A tryptophan on a loop of the target, a DinB family protein from Paenibacillus, marks this site, with a second tryptophan and several acidic residues nearby. All structures and outcomes here are computed, so every effect on binding is a prediction.

Target sequence: MGSMATIEEGALKMIDLFKYNWMVREEWFSKCSKLSENELVQERQGGHGSILKTLFHIIDVECSWIQAIHGDVVSEPDYEHYKSLELIRQLSRESQEIVNKHLLKWSPTEEFKTVTVPWSADTYYYGEVIKHVIVHEIHHMGQLSIWAKDVGLDAVNVNYIGRRIMDGHKGCSKYVL

Starting minibinder, 76 residues: SLFPPGVPPSEQARVLQVSSDVNRAWEDAGRLDDLARKSDDELYRLAREALERAGVPVEANPAATVMLIKAFLRHQ

Predicted starting complex, target first:
């Protein structure tokens, strides 16, 4: 039971949850492509005000926290420059490359390493930040599901069960996204 | 940069702590949405009051404190 196999298994667990989030996010992009610009930017109760701004926020939070805890320069996209679904999809692709690059280097032995970010005096555990960005997106996807009813869209099916994510990693301790 | 030139690192750390304490108080009260809806003028007055209560010089720091409050909110 080598320490390398244990390290890779921990990385696979977290990568699976990011993969889940990115699959669901892409399905939301596909459904949102049917909406008008007015529907995408319409101010709504909850979340970050609109469908488009909430999608932007999800991507910005994921990328900025991951960059900060790895000592990378934190991206500062301005929503005012990303006011179309296609620009948000492009931001998502670029941000996923950055996040995935850092996740491939992650080790479970760093779980309790303390980290800081420039916007808070608090310290965090590394593993807390990883879990935070995962669950933060899931929370906002629930907000999108409520708003989908308001605009006549069928919501994305957000079940983890049935997505077959673990089938791609079966028997391989070194699987990557 | 969040800070004007000449603000020493020890004062920058105190300002970060003040902004974090403000954010934590509003979060613990379940009112982060209310904080996020405040105008820049309201945030500036709130920041000045928080700096005064903490004994941090207010001359150069309320704008930085507002920017740090907003940076925290951006990542929520």
């Amino acid at each position: 039971m080598g320490s390398m196999a244990t390290i890779e298994e921990g990385a696979l667990k977290m990568i699976d949850l990011f993969k889940y989030n990115w699959m669901v996010r892409e399905e939301w992009f596909s459904k949102c492509s049917k909406l008008s610009e007015n529907e995408l930017v319409q101010e709504r109760q909850g979340g970050h005000g609109s469908i488009l701004k909430t999608l932007f926020h999800i991507i910005d939070v994921e990328c900025s926290w991951i960059q900060a805890i790895h000592g990378d320069v934190v991206s500062e996209p301005d929503y005012e420059h990303y006011k179309s679904l296609e620009l948000i999809r492009q931001l998502s692709r670029e941000s996923q490359e950055i996040v995935n690059k850092h996740l491939l280097k992650w080790s479970p032995t760093e779980e309790f390493k303390t980290v800081t970010v420039p916007w808070s005096a608090d310290t965090y555990y590394y593993g807390e930040v990883i879990k935070h960005v995962i669950v933060h997106e899931i929370h906002h996807m629930g907000q999108l599901s409520i708003w989908a009813k308001d605009v006549g869209l069928d919501a994305v099916n957000v079940n983890y069960i049935g997505r077959r994510i673990m089938d791609g990693h079966k028997g391989c301790s070194k699987y990557v996204l | 940069s969040l800070f004007p030139p000449g603000v020493p690192p020890s004062e920058q750390a105190r300002v970060l702590q003040v902004s974090s304490d403000v954010n934590r108080a509003w979060e613990d009260a379940g009112r982060l949405d209310d904080l996020a809806r405040k105008s820049d003028d309201e945030l500036y007055r709130l920041a000045r009051e928080a700096l005064e209560r903490a004994g941090v010089p207010v001359e150069a720091n309320p704008a930085a404190t507002v920017m740090l409050i907003k940076a925290f909110l951006r990542h929520q």

Binder helix 1 lies against that loop: L16 rests on target S120 and A121, S20 hydrogen-bonds to the A121 backbone, and R24 pairs with D122. In helix 4, R74 forms a salt bridge with target D60, while H75 meets both tryptophans, W65 and W119, and bonds to S64. The backbone of binder Q76 bonds to target H136. Each mutant is built on the best design so far, called the reference.

The first mutant carries L16→K and S20→F; predicted affinity falls far below the starting design's. Lysine loses the leucine's hold on target S120 and A121. Phenylalanine touches both but cannot replace the serine's hydrogen bond. Either loss could be responsible.

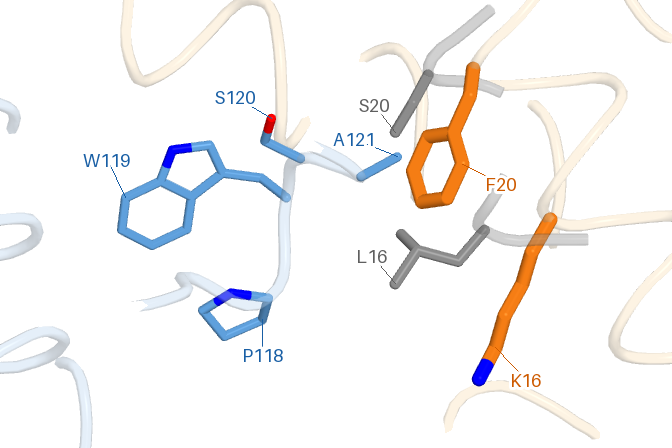
L16→K and S20→F beside target P118 to A121, with old side chains gray, new ones orange and target residues blue. Throughout, dashed lines are the polar contacts of just the one model drawn; a bond that most other predictions lack is treated as absent in the text.

Modelling suggests that F72→Y enhances recognition of the target, and it joins the reference. This helix 4 phenylalanine only grazes target W119, and tyrosine also brushes S120 and Y124. The hydroxyl may suit those polar neighbours, though such light contacts hardly explain the gain.

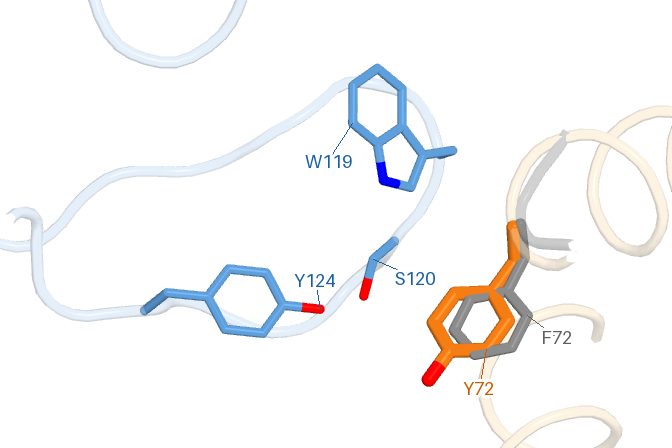
F72→Y beside target W119, S120 and Y124.

The mutant with M67→R and H75→R is predicted to bind more tightly than the reference, and both substitutions are kept. R75 preserves the histidine's contacts and adds a salt bridge to target E76, while binder L16 now reaches W119. Position 67 makes no lasting contact before or after, so the new charge pair is the likelier cause, though neither substitution is tested alone.

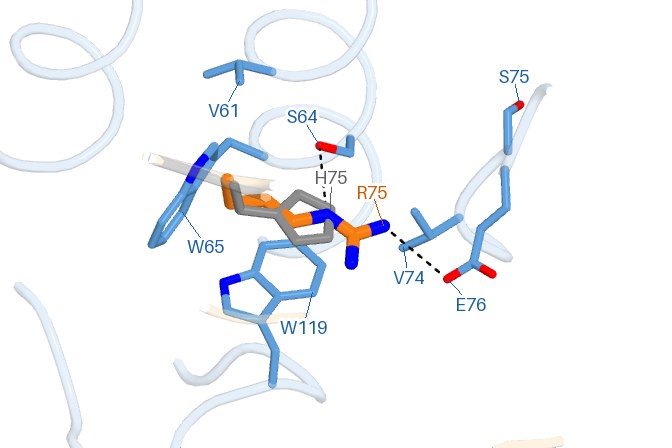
H75→R among target S64, W65, E76 and W119.

With L16→M, Q17→L and R75→F, the modelled complex weakens greatly. The binder cannot be placed reliably, so its new contacts are unknown. Q17 only skims target A121 in the reference, whereas L16 and R75 are well engaged, and phenylalanine has no charge to offer target E76.

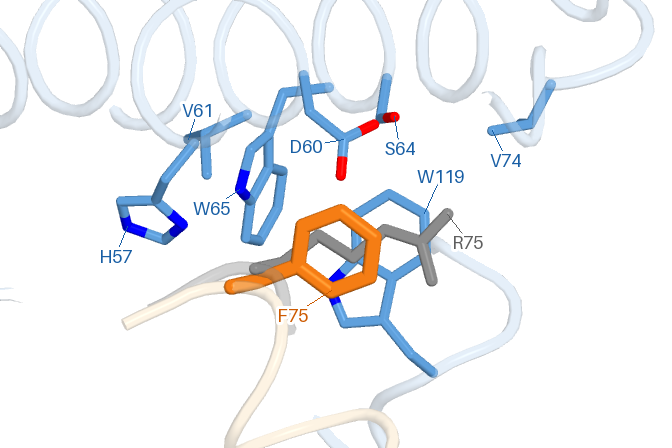
R75→F near target S64, W65 and W119.

R75→Q comes alone; computed affinity drops relative to the reference. Glutamine still lies against both target tryptophans and bonds to W65, but loses the E76 salt bridge and the S64 hydrogen bond. Binder R74 also loses a bond to the target's P77 backbone. Arginine's charge therefore seems to add something that packing cannot supply.

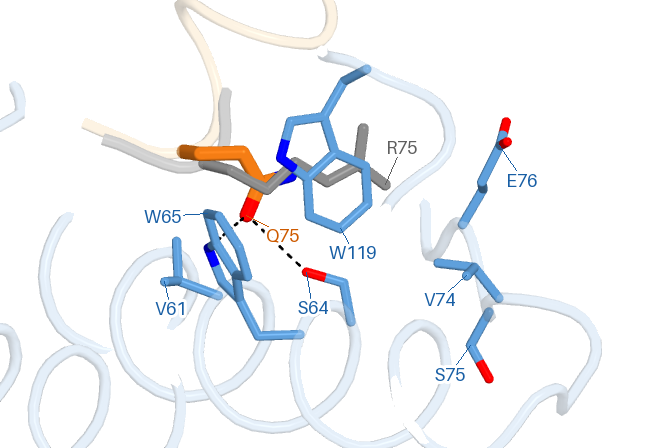
R75→Q among target S64, W65, E76 and W119.

The model suggests that L68→Y has little effect on recognition, and the reference keeps leucine. Both side chains merely brush target P118 and W119 from helix 4, so the larger ring appears to find nothing more to hold.

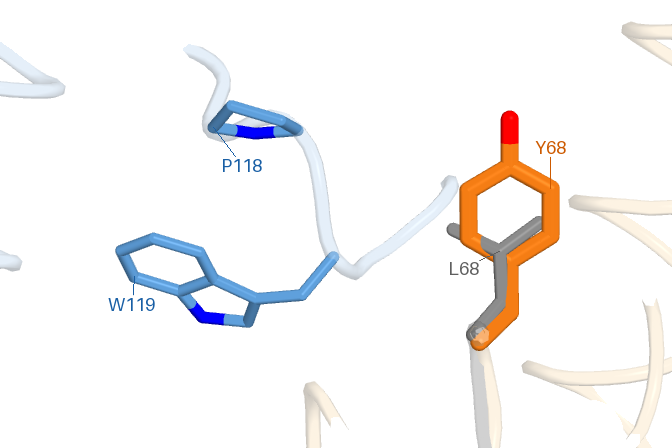
L68→Y beside target P118 and W119.

The L16→M, S20→E mutant is expected to bind far less tightly than the reference. Methionine keeps target S120 and A121 but loses W119, which binder A71 now touches. Glutamate gives up the bond to A121 and sits near target D122, where like charges probably repel. The backbone bond from binder R75 to W65 also disappears.

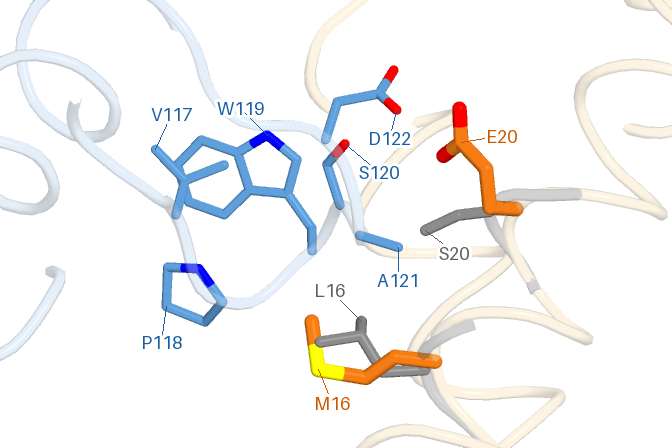
L16→M and S20→E along target V117 to D122.

When S20→E is paired with L68→F, the predicted complex weakens sharply. Phenylalanine stays as peripheral as leucine, while glutamate again trades a hydrogen bond for proximity to target D122. Binder L16 slips off W119, and a new bond from the Q76 backbone to target H57 does not compensate. The recurring glutamate is the main suspect.

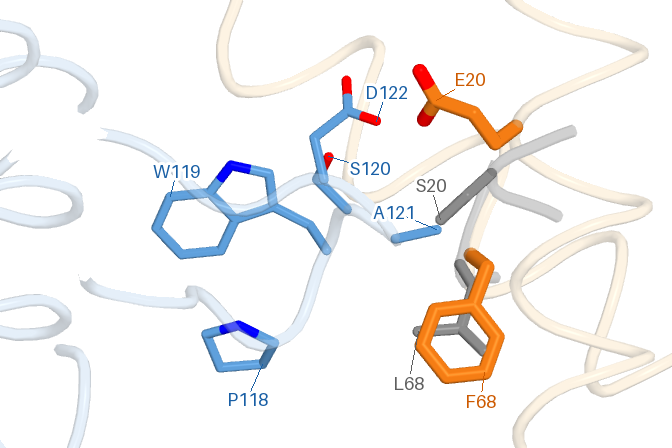
S20→E and L68→F along target P118 to D122.

S20→V is made by itself; predicted affinity decreases steeply. Valine contacts target S120 and A121 but has no hydroxyl for the backbone, and binder L16 loses W119. Since a small, uncharged replacement costs this much, the hydrogen bond probably matters in its own right.

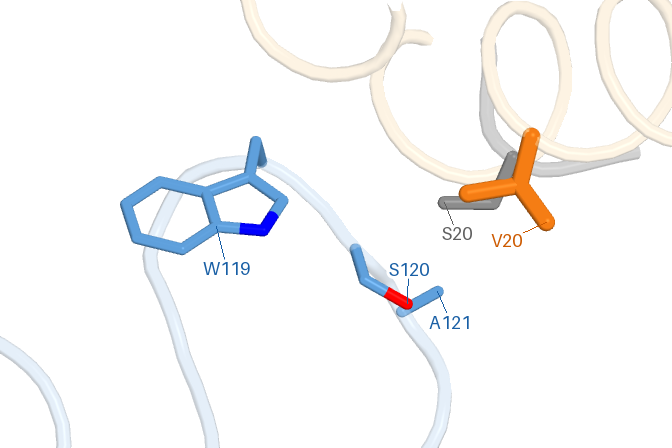
S20→V beside target W119, S120 and A121.

Modelling indicates that L16→Y, S20→V and R75→E severely hinder recognition. No dependable arrangement of the complex emerges. The valine is already costly alone, and glutamate would presumably face target E76 with a repelling charge. The tyrosine's share cannot be separated.

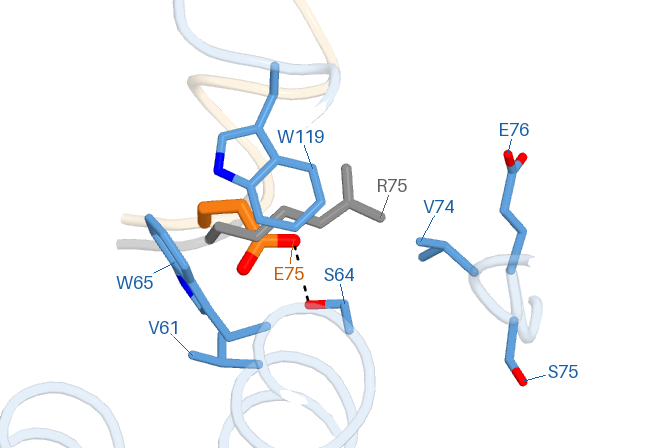
R75→E near target W65, E76 and W119.

The mutant combining L16→G, R75→L and Q76→G is computed to bind much less tightly than the reference, and its position on the target is uncertain. Glycine removes the side chain that covers target W119 to A121, and leucine cannot pair with E76. Binder Q76 bonds through its backbone, so that substitution's effect is harder to infer.

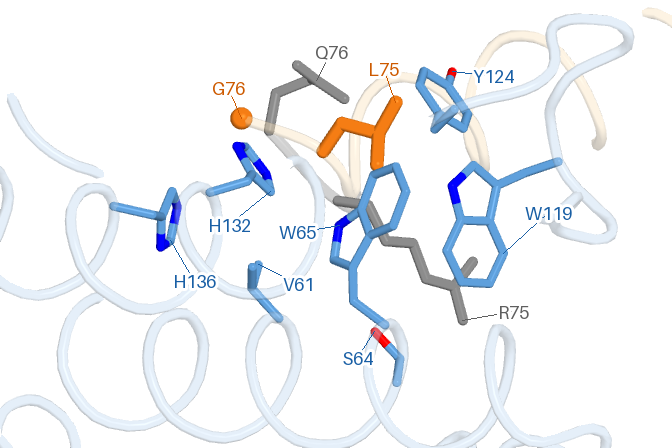
R75→L and Q76→G, laid onto the earlier design's pose, near target W65, W119, H132 and H136.

Owing to L68→I and Y72→D, the modelled complex weakens. Isoleucine sits more firmly on target W119 than leucine does. Y72 rests on W119 in the current reference, and aspartate keeps that contact. The contacts leave the decline unexplained, though a carboxylate may be a poorer neighbour for tryptophan than an aromatic ring.

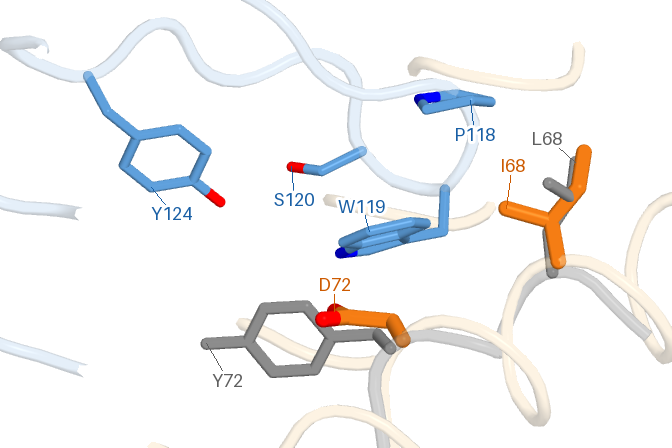
L68→I and Y72→D beside target P118, W119, S120 and Y124.

The next mutant carries L2→Y, L16→E and L68→D; expected affinity falls far below the reference's, with no trustworthy binding geometry. Of these leucines, only L16 is closely engaged, while the others skim the loop around target P118. Acids plausibly fit poorly against this proline and tryptophan surface, but no single substitution can be blamed.

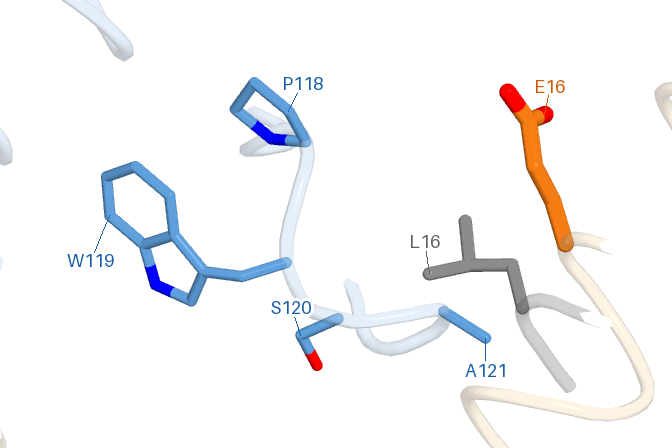
L16→E, laid onto the earlier design's pose, beside target P118 to A121.

The model suggests that Q17→L and R74→H strongly impair recognition. Position 17 stays marginal to target A121. The shorter histidine loses the arginine's salt bridge to target D60, its packing against E76 and its bond to P77, and binder R75 loses its salt bridge too. These losses probably outweigh new packing of binder L2 and L68 against W119.

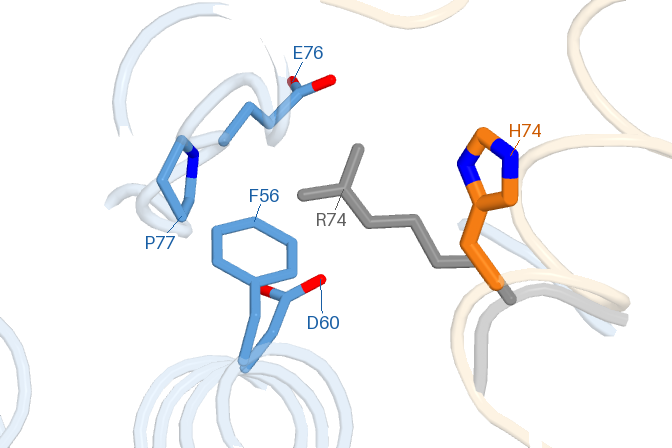
R74→H among target F56, D60, E76 and P77.

The S20→Y, A71→D mutant is predicted to bind about as tightly as the reference and is not adopted. Tyrosine exchanges the bond to target A121 for one to D122, suggesting that position 20 can accept bulk if it still bonds to the loop. D71 approaches the like-charged target E76, which gains a salt bridge from binder R67. Meanwhile, binder R24 loses its pairing with D122, and R75 its bond to S64. Gains and losses may cancel.

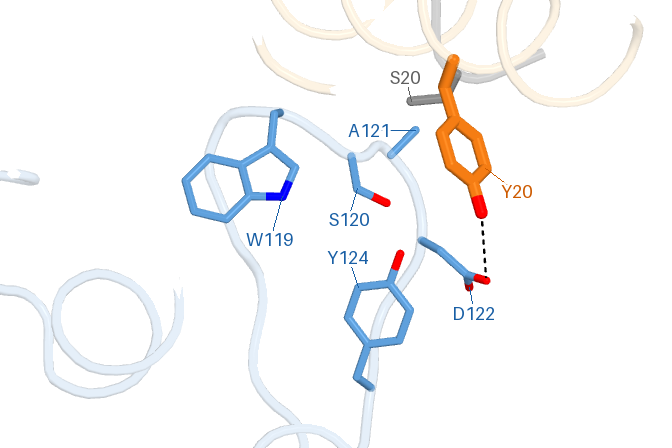
S20→Y beside target W119 to D122 and Y124.

With L2→I, F3→Y and E27→R, the computed complex strengthens, and all three are kept. Neither I2 nor Y3 holds the target, and R27 in helix 1 only just reaches target D122. Replacing an acid with a base there may improve the electrostatics, but direct contacts do not explain the gain. Binder R75 loses its bond to target S64, which thus appears dispensable.

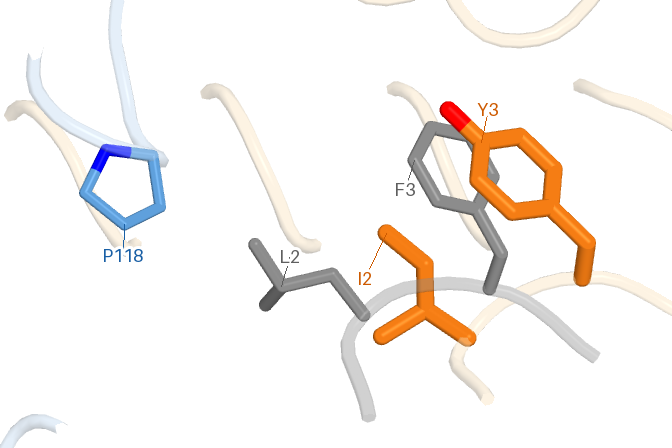
L2→I and F3→Y near target P118.

This last reference is the best design overall, and its predicted binding is far better than the starting design's. It carries L2→I, F3→Y, E27→R, M67→R, F72→Y and H75→R, and its interface is modelled with confidence.

Final sequence: SIYPPGVPPSEQARVLQVSSDVNRAWRDAGRLDDLARKSDDELYRLAREALERAGVPVEANPAATVRLIKAYLRRQ

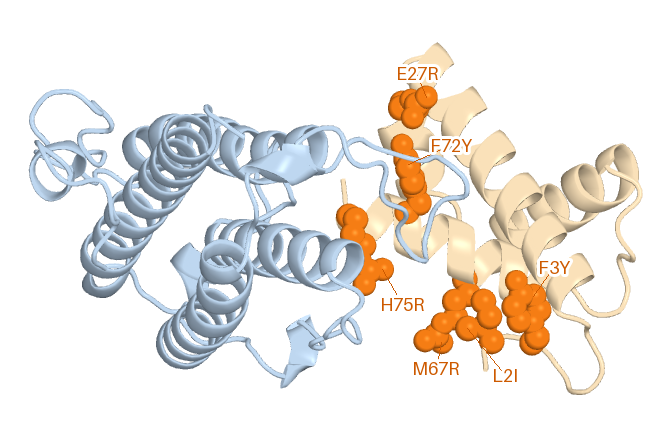
The final complex, with the target pale blue, the binder pale orange and side chains that differ from the start as orange spheres.

The predictions favor a binder that holds two parts of this target. In helix 4, they favor arginine at 74 for target D60, and at 75, where it pairs with E76 while lying against W65 and W119, with tyrosine nearby at 72. In helix 1, they favor leucine at 16 against target S120 and A121, and a hydrogen-bond donor at 20, where serine is the best supported. R24, and possibly R27, complements target D122. Position 68 tolerates tyrosine without benefit. The models argue against valine or glutamate at 20, against removing the positive charge at 74 or 75 and, less certainly, against acids facing target W119.